Side-chain changes in a minibinder designed against NirD

The starting design was a 64-residue minibinder modelled against the nitrite reductase small subunit NirD of Aliikangiella coralliicola, with a short strand and a helix lying on the target's surface. All structures and effects described here were computed, and none was measured by experiment.

Target sequence: MPSENLWTDICDIQDIPPNTGVCAQLNNQQIAIFYLHPEKKLKSIDNFDPIAKASVLSRGIVAEIDGKRVVASPLYKQHFCLDSGRCLQDDEIQVATYQVRMKDNKVQALVIEEEQ

Starting design: SNVYLVSAKHERVLTEYVREQIKQGRGLTDAEMEKVVRERLGISDKKEIEFHMDLMVSMFKELQ

Co-folded model of the target and the binder:
Amino acid sequence: MPSENLWTDICDIQDIPPNTGVCAQLNNQQIAIFYLHPEKKLKSIDNFDPIAKASVLSRGIVAEIDGKRVVASPLYKQHFCLDSGRCLQDDEIQVATYQVRMKDNKVQALVIEEEQ
Amino acid sequence: SNVYLVSAKHERVLTEYVREQIKQGRGLTDAEMEKVVRERLGISDKKEIEFHMDLMVSMFKELQ
């Protein structure tokens, strides 16, 4: 069987209140998953804030700036775009994004198996 | 694949403990953090405990 990407269950959708985030660890990668309302979309970025040097982004405040859905870091208030991972205040800073979806009331993240 | 989640209930327990340590002018020790995760969250898997302890360190930095 060829290697392929795997959708992995993270939590129930009920575990993520509207316009909040949760933190999960997936194969040694710590991610933040946000449930955006009113659009009812899931977005995910790294949980590690590279400016604050702390894993806090899931605890940030969801907002909209210039048509972009963003999260404001709890520590230094820089905004990270939830679509691109770019910091709005410093375009040399970008965090990783992850593919997430809702299926059968489950929040799932797409995993590429890189270590065995 | 290993998946660890911080539930909202568990997050509240962890942040309350961290806030109390800050209020008392205390740091976080590995032994007390592990005790909190193991006893208050009911988590016994060593790697899952370490995940929560690492988050407590980040919470300590955030909440000061």
């Amino acid at each position: 069987m060829p290697s392929e990407n795997l959708w992995t269950d993270i939590c129930d959708i009920q575990d993520i209140p509207p316009n909040t985030g949760v933190c999960a660890q997936l194969n040694n990668q710590q991610i933040a998953i946000f449930y955006l309302h009113p659009e009812k979309k899931l977005k995910s970025i790294d949980n590690f804030d590279p400016i604050a040097k702390a894993s806090v982004l899931s605890r940030g405040i969801v907002a909209e700036i210039d048509g972009k859905r963003v999260v404001a870091s709890p520590l230094y208030k820089q905004h990270f775009c939830l679509d691109s991972g770019r910091c709005l205040q410093d375009d040399e800073i970008q965090v990783a994004t992850y593919q997430v979806r809702m299926k059968d009331n489950k929040v799932q993240a797409l995993v590429i198996e890189e270590e065995q | 694949s290993n998946v660890y989640l911080v539930s909202a209930k568990h997050e509240r327990v962890l942040t309350e403990y961290v806030r109390e340590q800050i209020k008392q002018g205390r740091g976080l020790t590995d032994a007390e953090m592990e005790k909190v995760v193991r006893e208050r969250l009911g988590i016994s898997d060593k790697k899952e405990i370490e995940f929560h302890m690492d988050l407590m360190v980040s919470m300590f930095k955030e909440l000061q």

Binder residues N2, Y4 and V6 made backbone hydrogen bonds to target N27, Q25 and C23, respectively, while V3 and L5 rested on target I10, C11 and V22. The binder's third helix, from F51 to E62, reached across to the target segment around A54 and R59. Its first helix brought both the acidic E11 and the basic R19 near target R59. Each round made one change to the best design so far.

The first round introduced E62K in the third helix, where the glutamate lay against target R59 and P74 and formed a salt bridge with R59. The change was predicted to be strongly detrimental to binding relative to the starting design. The variant could not be placed reliably on the target, probably because an attraction to the arginine had become a repulsion.

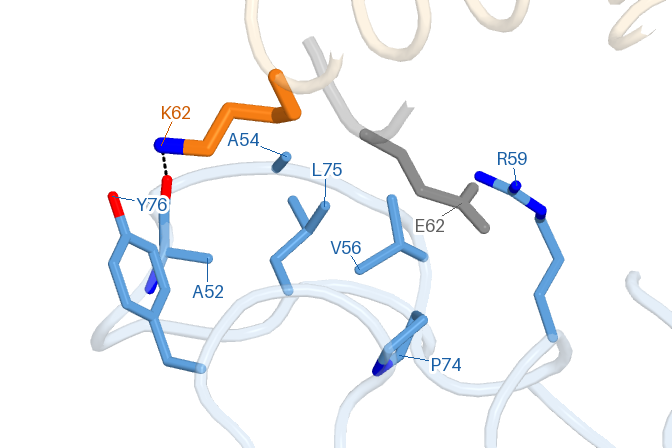
E62K near target R59, P74 and L75, with the old side chain in gray, the new one in orange and target residues in blue. The close-ups each come from a single predicted structure, whose polar contacts are dashed; the description keeps to bonds found in a majority of the models.

Round 2 replaced the same salt-bridging glutamate with an aromatic residue, E62Y. With tyrosine in place, predicted binding fell sharply. Again no dependable arrangement emerged. Since tyrosine is uncharged, this suggested that losing the acid was costly even without added repulsion.

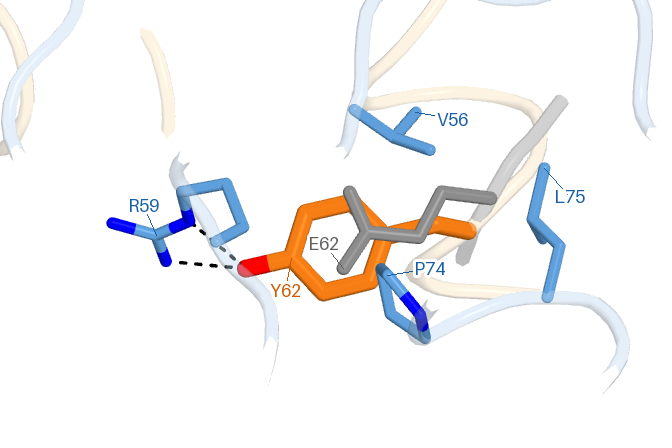
E62Y beside target V56, R59, P74 and L75.

Round 3 tested S58D. The serine sat against target A54 and S55 and hydrogen-bonded to the S55 backbone. For this variant, the modelled association was disfavored relative to the starting design. Aspartate kept those contacts, although binder K61 lost its hydrogen bond to the backbone of target A52. A larger, charged group may be hard to accommodate so close to the target's main chain.

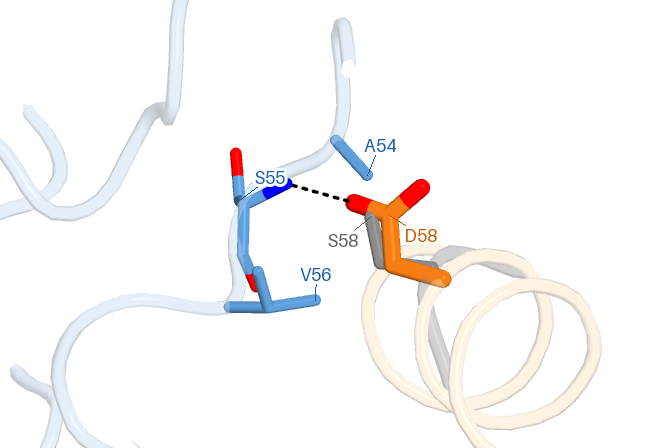
S58D with target A54, S55 and V56.

In round 4, N2Y altered the loop leading into the binder's strand, where asparagine bonded to target N27 through its backbone. As far as predicted binding went, the change was beneficial, and it was carried forward. Tyrosine preserved the backbone bonds, leaned on target N27, and added hydrogen bonds to the N27 backbone and to N28. A broad ring with a polar tip appeared to suit this exposed, asparagine-bearing loop.

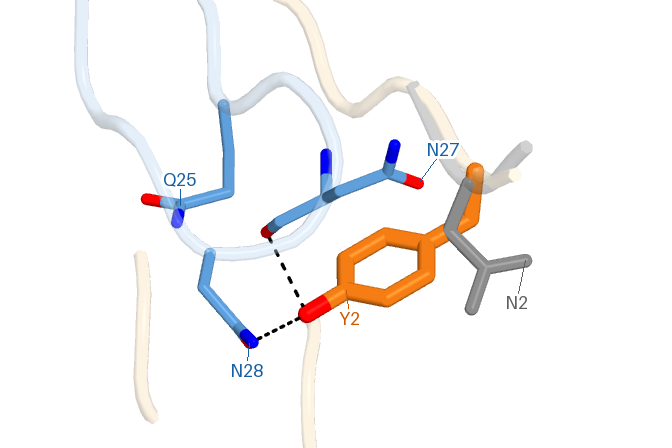
N2Y with target Q25, N27 and N28.

Round 5 tried E62R, again exchanging the glutamate paired with target R59. The models indicated that this was likely to be highly detrimental compared with the best design so far. No convincing complex was obtained. Arginine can form many hydrogen bonds, but it would face a like charge here, reinforcing the inference that the site called for an acid.

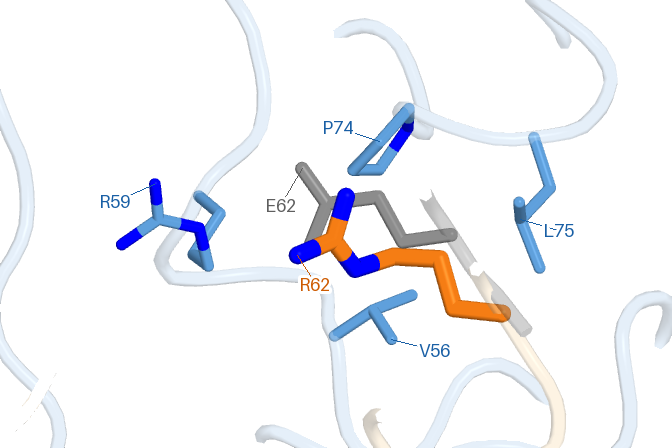
E62R near target V56, R59, P74 and L75.

Round 6 made the change Y2L, replacing the tyrosine that engaged target N27 and N28. With leucine there, computed binding dropped steeply. The backbone bonds to N27 survived, but the packing and extra hydrogen bonds disappeared. Hydrophobic bulk alone was evidently no substitute for tyrosine's ring and hydroxyl.

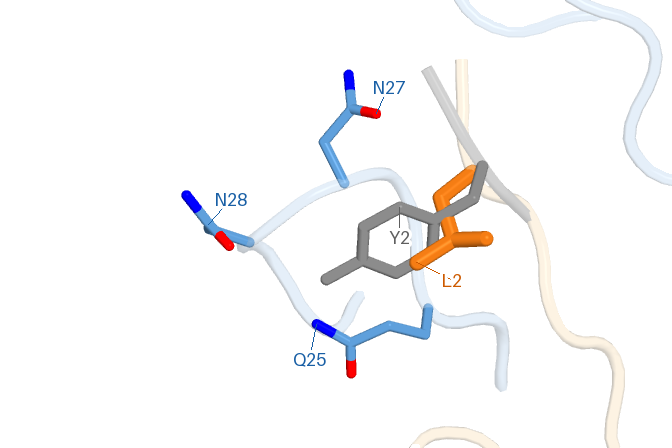
Y2L with target Q25, N27 and N28.

Round 7 introduced F51Q in the third helix, where phenylalanine covered target C23, A24, Q25 and Q30. The predicted association was heavily disfavored relative to the best design so far. The variant found no well-defined position on the target. A flexible, polar side chain presumably could not replace the flat surface that the ring laid over the target's strand.

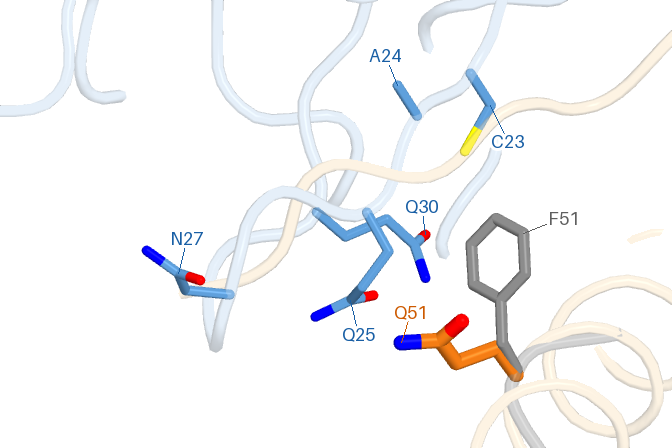
F51Q, with the variant laid onto the earlier design's pose, near target C23, A24, Q25 and Q30.

Round 8 tested V6M just beyond the binder's strand. By this stage the valine's only steady contact was a backbone hydrogen bond with target C23. For binding, the change was predicted to be beneficial, and it joined Y2 in the best design so far. Methionine made the same bond and nothing new, so the contacts did not explain the gain.

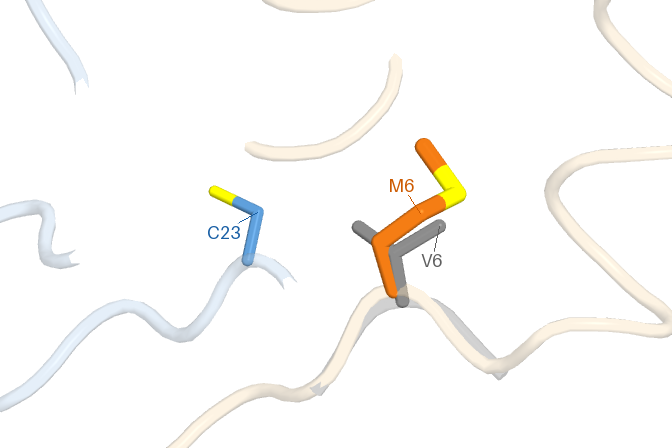
V6M beside target C23.

In round 9, K61W replaced a lysine that now hydrogen-bonded to the backbone of target A52 and K53. The change was predicted to be neutral relative to the best design so far and was not kept. Tryptophan gave up those bonds and only grazed target L75, which binder E62 also came to rest against. The lysine's bonds may have been worth little, as is common where water competes for polar groups.

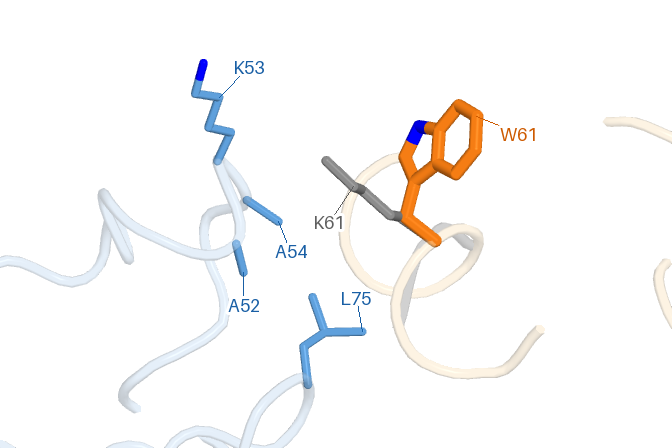
K61W with target A52, K53, A54 and L75.

Round 10 tried F51L, exchanging the ring that spanned target C23, A24, Q25 and Q30 for an aliphatic group. With this change, predicted binding fell substantially. Leucine reached only Q25. The binder's N-terminal contacts also shifted: S1, Y2 and V3 gained contacts with target E113, Q25 and T8, respectively, but Y2 loosened its hold on N27 and Y4 stopped packing on Q25. Position 51 therefore seemed to need phenylalanine's size and shape as well as its nonpolar character.

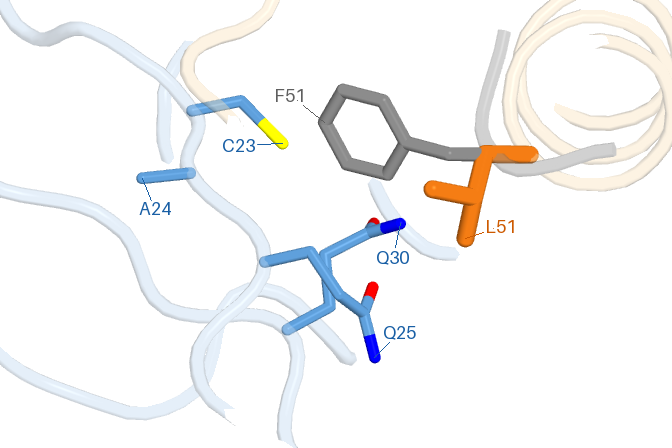
F51L with target C23, A24, Q25 and Q30.

Round 11 put an acid in place of the same phenylalanine, F51E. The computed association was much less favorable than for the best design so far. Like leucine, glutamate retained only target Q25. Binder S1 bonded to target E113, and Y2 gained packing on Q25 while losing a bond to the N27 backbone. These adjustments apparently could not make up for the missing ring.

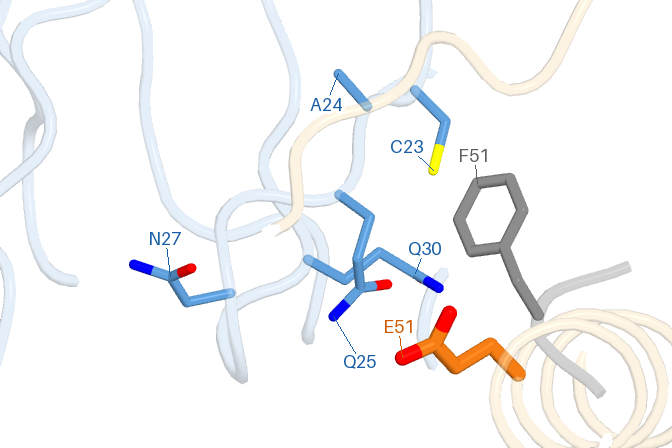
F51E near target C23, A24, Q25 and Q30.

Round 12 tested D30E in the binder's second helix, where aspartate had no lasting contact with the target. As far as modelled binding went, the change was neutral, and it was not adopted. Glutamate also stayed clear of the target, and keeping the same charge away from the interface probably altered little.

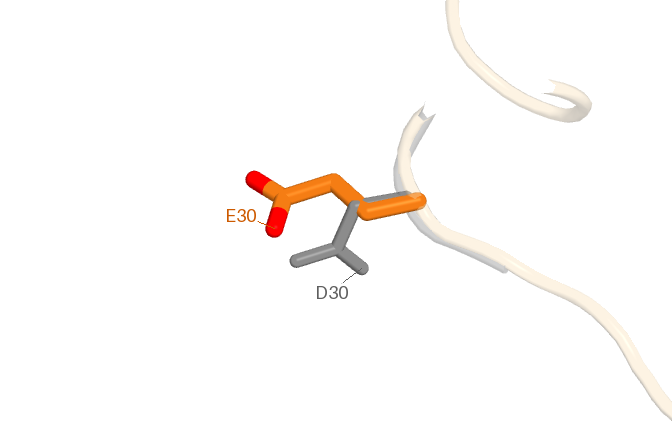
D30E, with no target residue close enough to be drawn.

In round 13, L55M replaced a third-helix leucine that lay against target C23. The change was likely, in the models, to be neutral relative to the best design so far, and leucine was retained. Methionine made the same contact, suggesting that either medium-sized nonpolar side chain could fill this space.

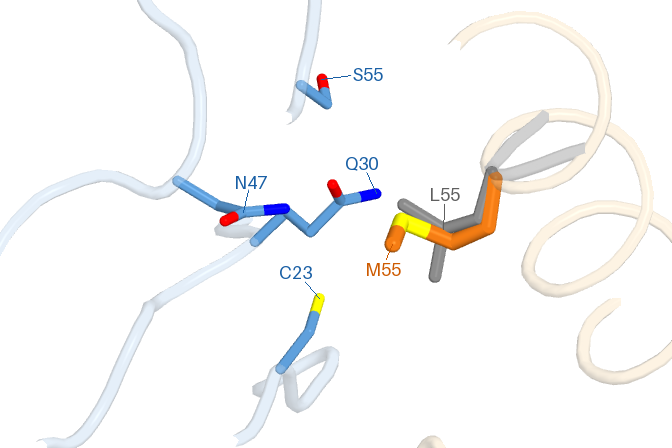
L55M with target C23, Q30, N47 and S55.

Round 14 introduced F51D, again at the ring covering target C23 to Q25 and Q30. With aspartate in place, predicted binding declined drastically. The complex could not be modelled with confidence. Short and charged, aspartate presumably offered little of the broad packing surface that the other replacements had also lacked.

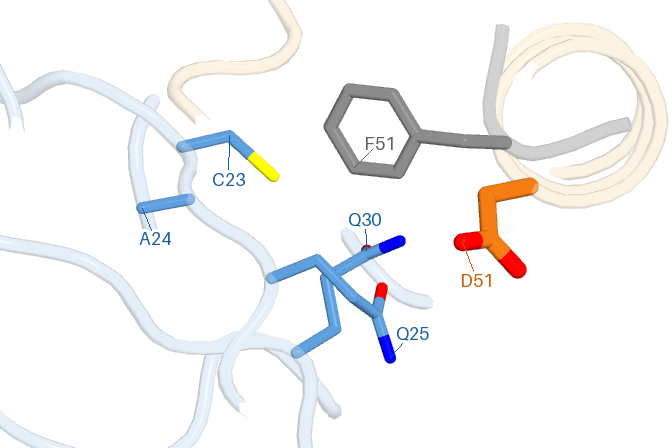
F51D with target C23, A24, Q25 and Q30.

Round 15 tested K61T, removing the lysine's bonds to the backbone of target A52 and K53. The predicted association was on par with that of the best design so far, which remained unchanged. Threonine just brushed target A54 and L75. With both a small and a large replacement tolerated, position 61 appeared to contribute little.

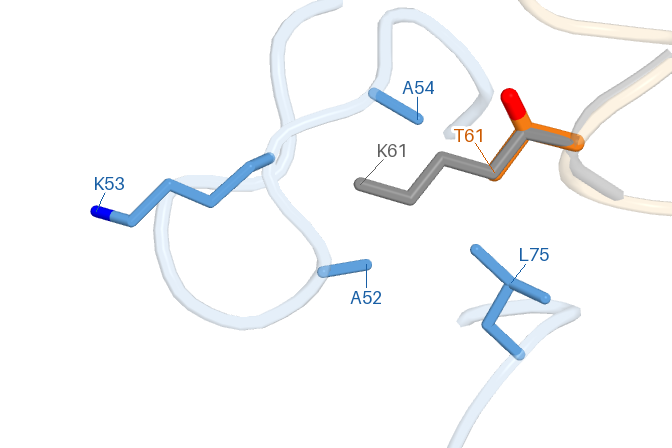
K61T with target A52, K53, A54 and L75.

Round 16 made the change L5S in the binder's strand, where leucine nestled against target C11 and V22. In terms of computed binding, this was detrimental. Serine instead touched target A24 and hydrogen-bonded to the I10 backbone. Binder V3 gained contacts with target T8 and L26, and binder T15 bonded to target R59. The new contacts probably did not repay the loss of leucine from a hydrophobic patch.

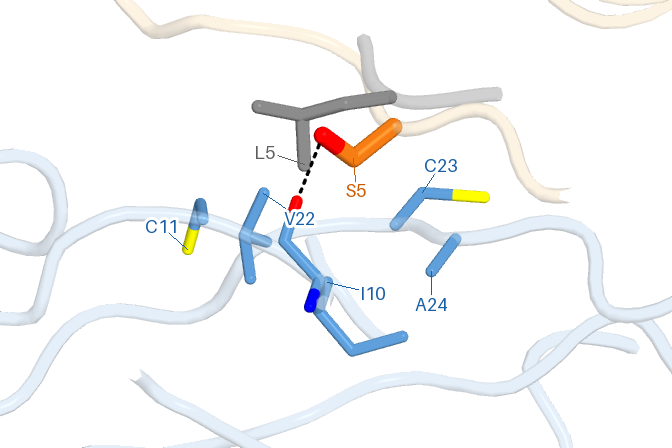
L5S among target I10, C11, V22, C23 and A24.

Round 17 tried Y4P. The tyrosine lay on target Q25 and paired with it through the backbone. The change was predicted to be severely detrimental relative to the best design so far. Proline still packed on Q25 and kept a backbone bond to it, but binder Y2 lost its hydrogen bonds with target N27, despite gains elsewhere between binder T15 and M59 and target R59. Proline has no amide hydrogen and constrains the chain, so it may have distorted the neighboring strand pairing.

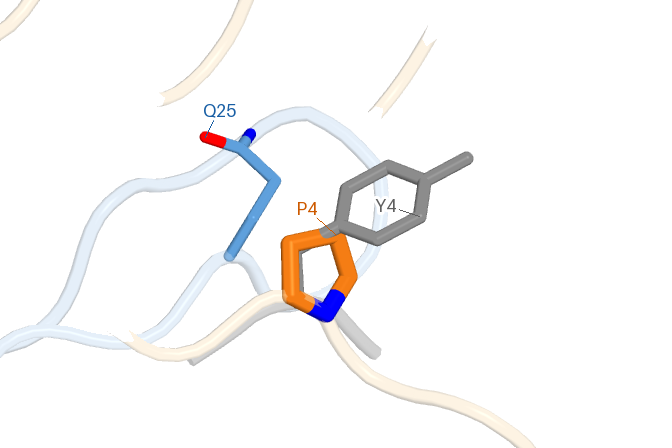
Y4P beside target Q25.

In round 18, G27S altered a binder loop glycine that made no persistent contact with the target. With serine in place, predicted binding rose, and the change was carried forward. Serine made no steady contact either. It may have stiffened the loop, but the interface itself offered no explanation.

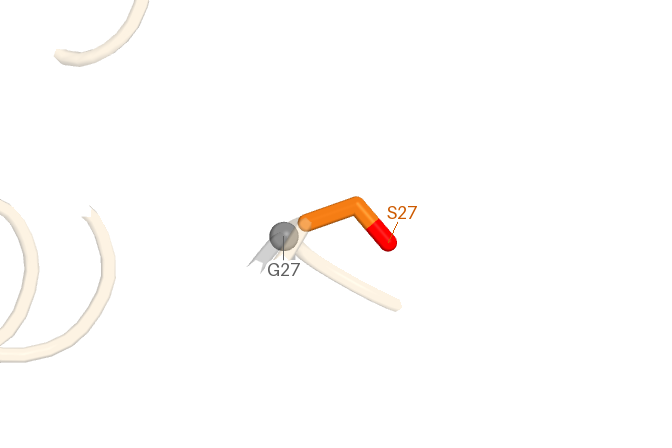
G27S, with no target residue near enough to be drawn.

Round 19 introduced E11W in the first helix, where glutamate formed a salt bridge with target R59. The modelled association was strongly disfavored relative to the best design so far. Tryptophan packed against R59, and binder K61 lost its bond to the backbone of target A52. Given the tolerance at position 61, the lost salt bridge was the likelier cause, echoing the results at E62.

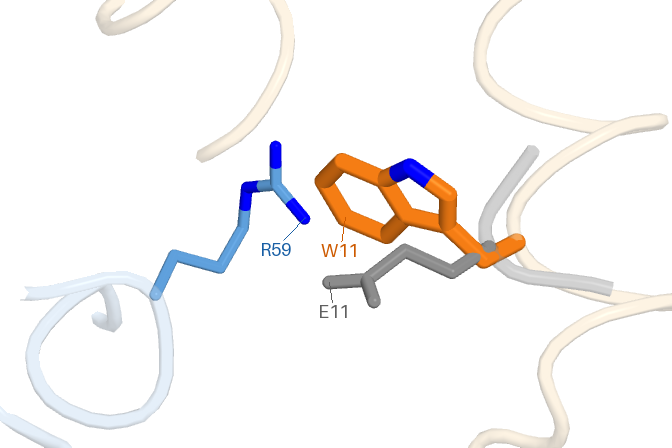
E11W beside target R59.

The best design overall carried N2Y, V6M and G27S. It was predicted to bind far better than the starting design, and its interface was modelled with confidence.

Final design: SYVYLMSAKHERVLTEYVREQIKQGRSLTDAEMEKVVRERLGISDKKEIEFHMDLMVSMFKELQ

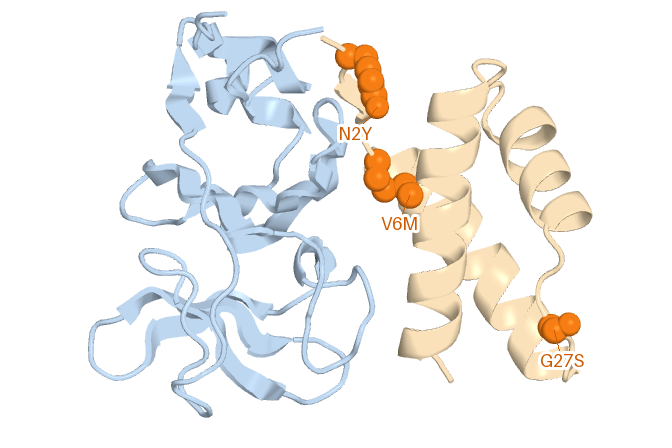
The final complex, with the target in pale blue, the binder in pale orange and the side chains that differ from the start as orange spheres.

The predictions favored a binder that paired its backbone with target C23, Q25 and N27 and supported that pairing with well-fitted side chains. They favored tyrosine at binder position 2 for the N27 and N28 loop, leucine at position 5 for the hydrophobic C11 and V22 patch, and phenylalanine at position 51 across C23, A24, Q25 and Q30. Around target R59 they favored glutamate at both binder positions 11 and 62, with the small, neutral serine at 58 against the nearby target backbone. Methionine at 6 and serine at 27 were also preferred, for reasons the contacts left open, while positions 30, 55 and 61 accepted the replacements tried. The changes to avoid, according to the models, were removing either glutamate facing R59, putting a smaller or polar residue at 51, introducing proline at 4, and placing leucine at 2, serine at 5 or aspartate at 58.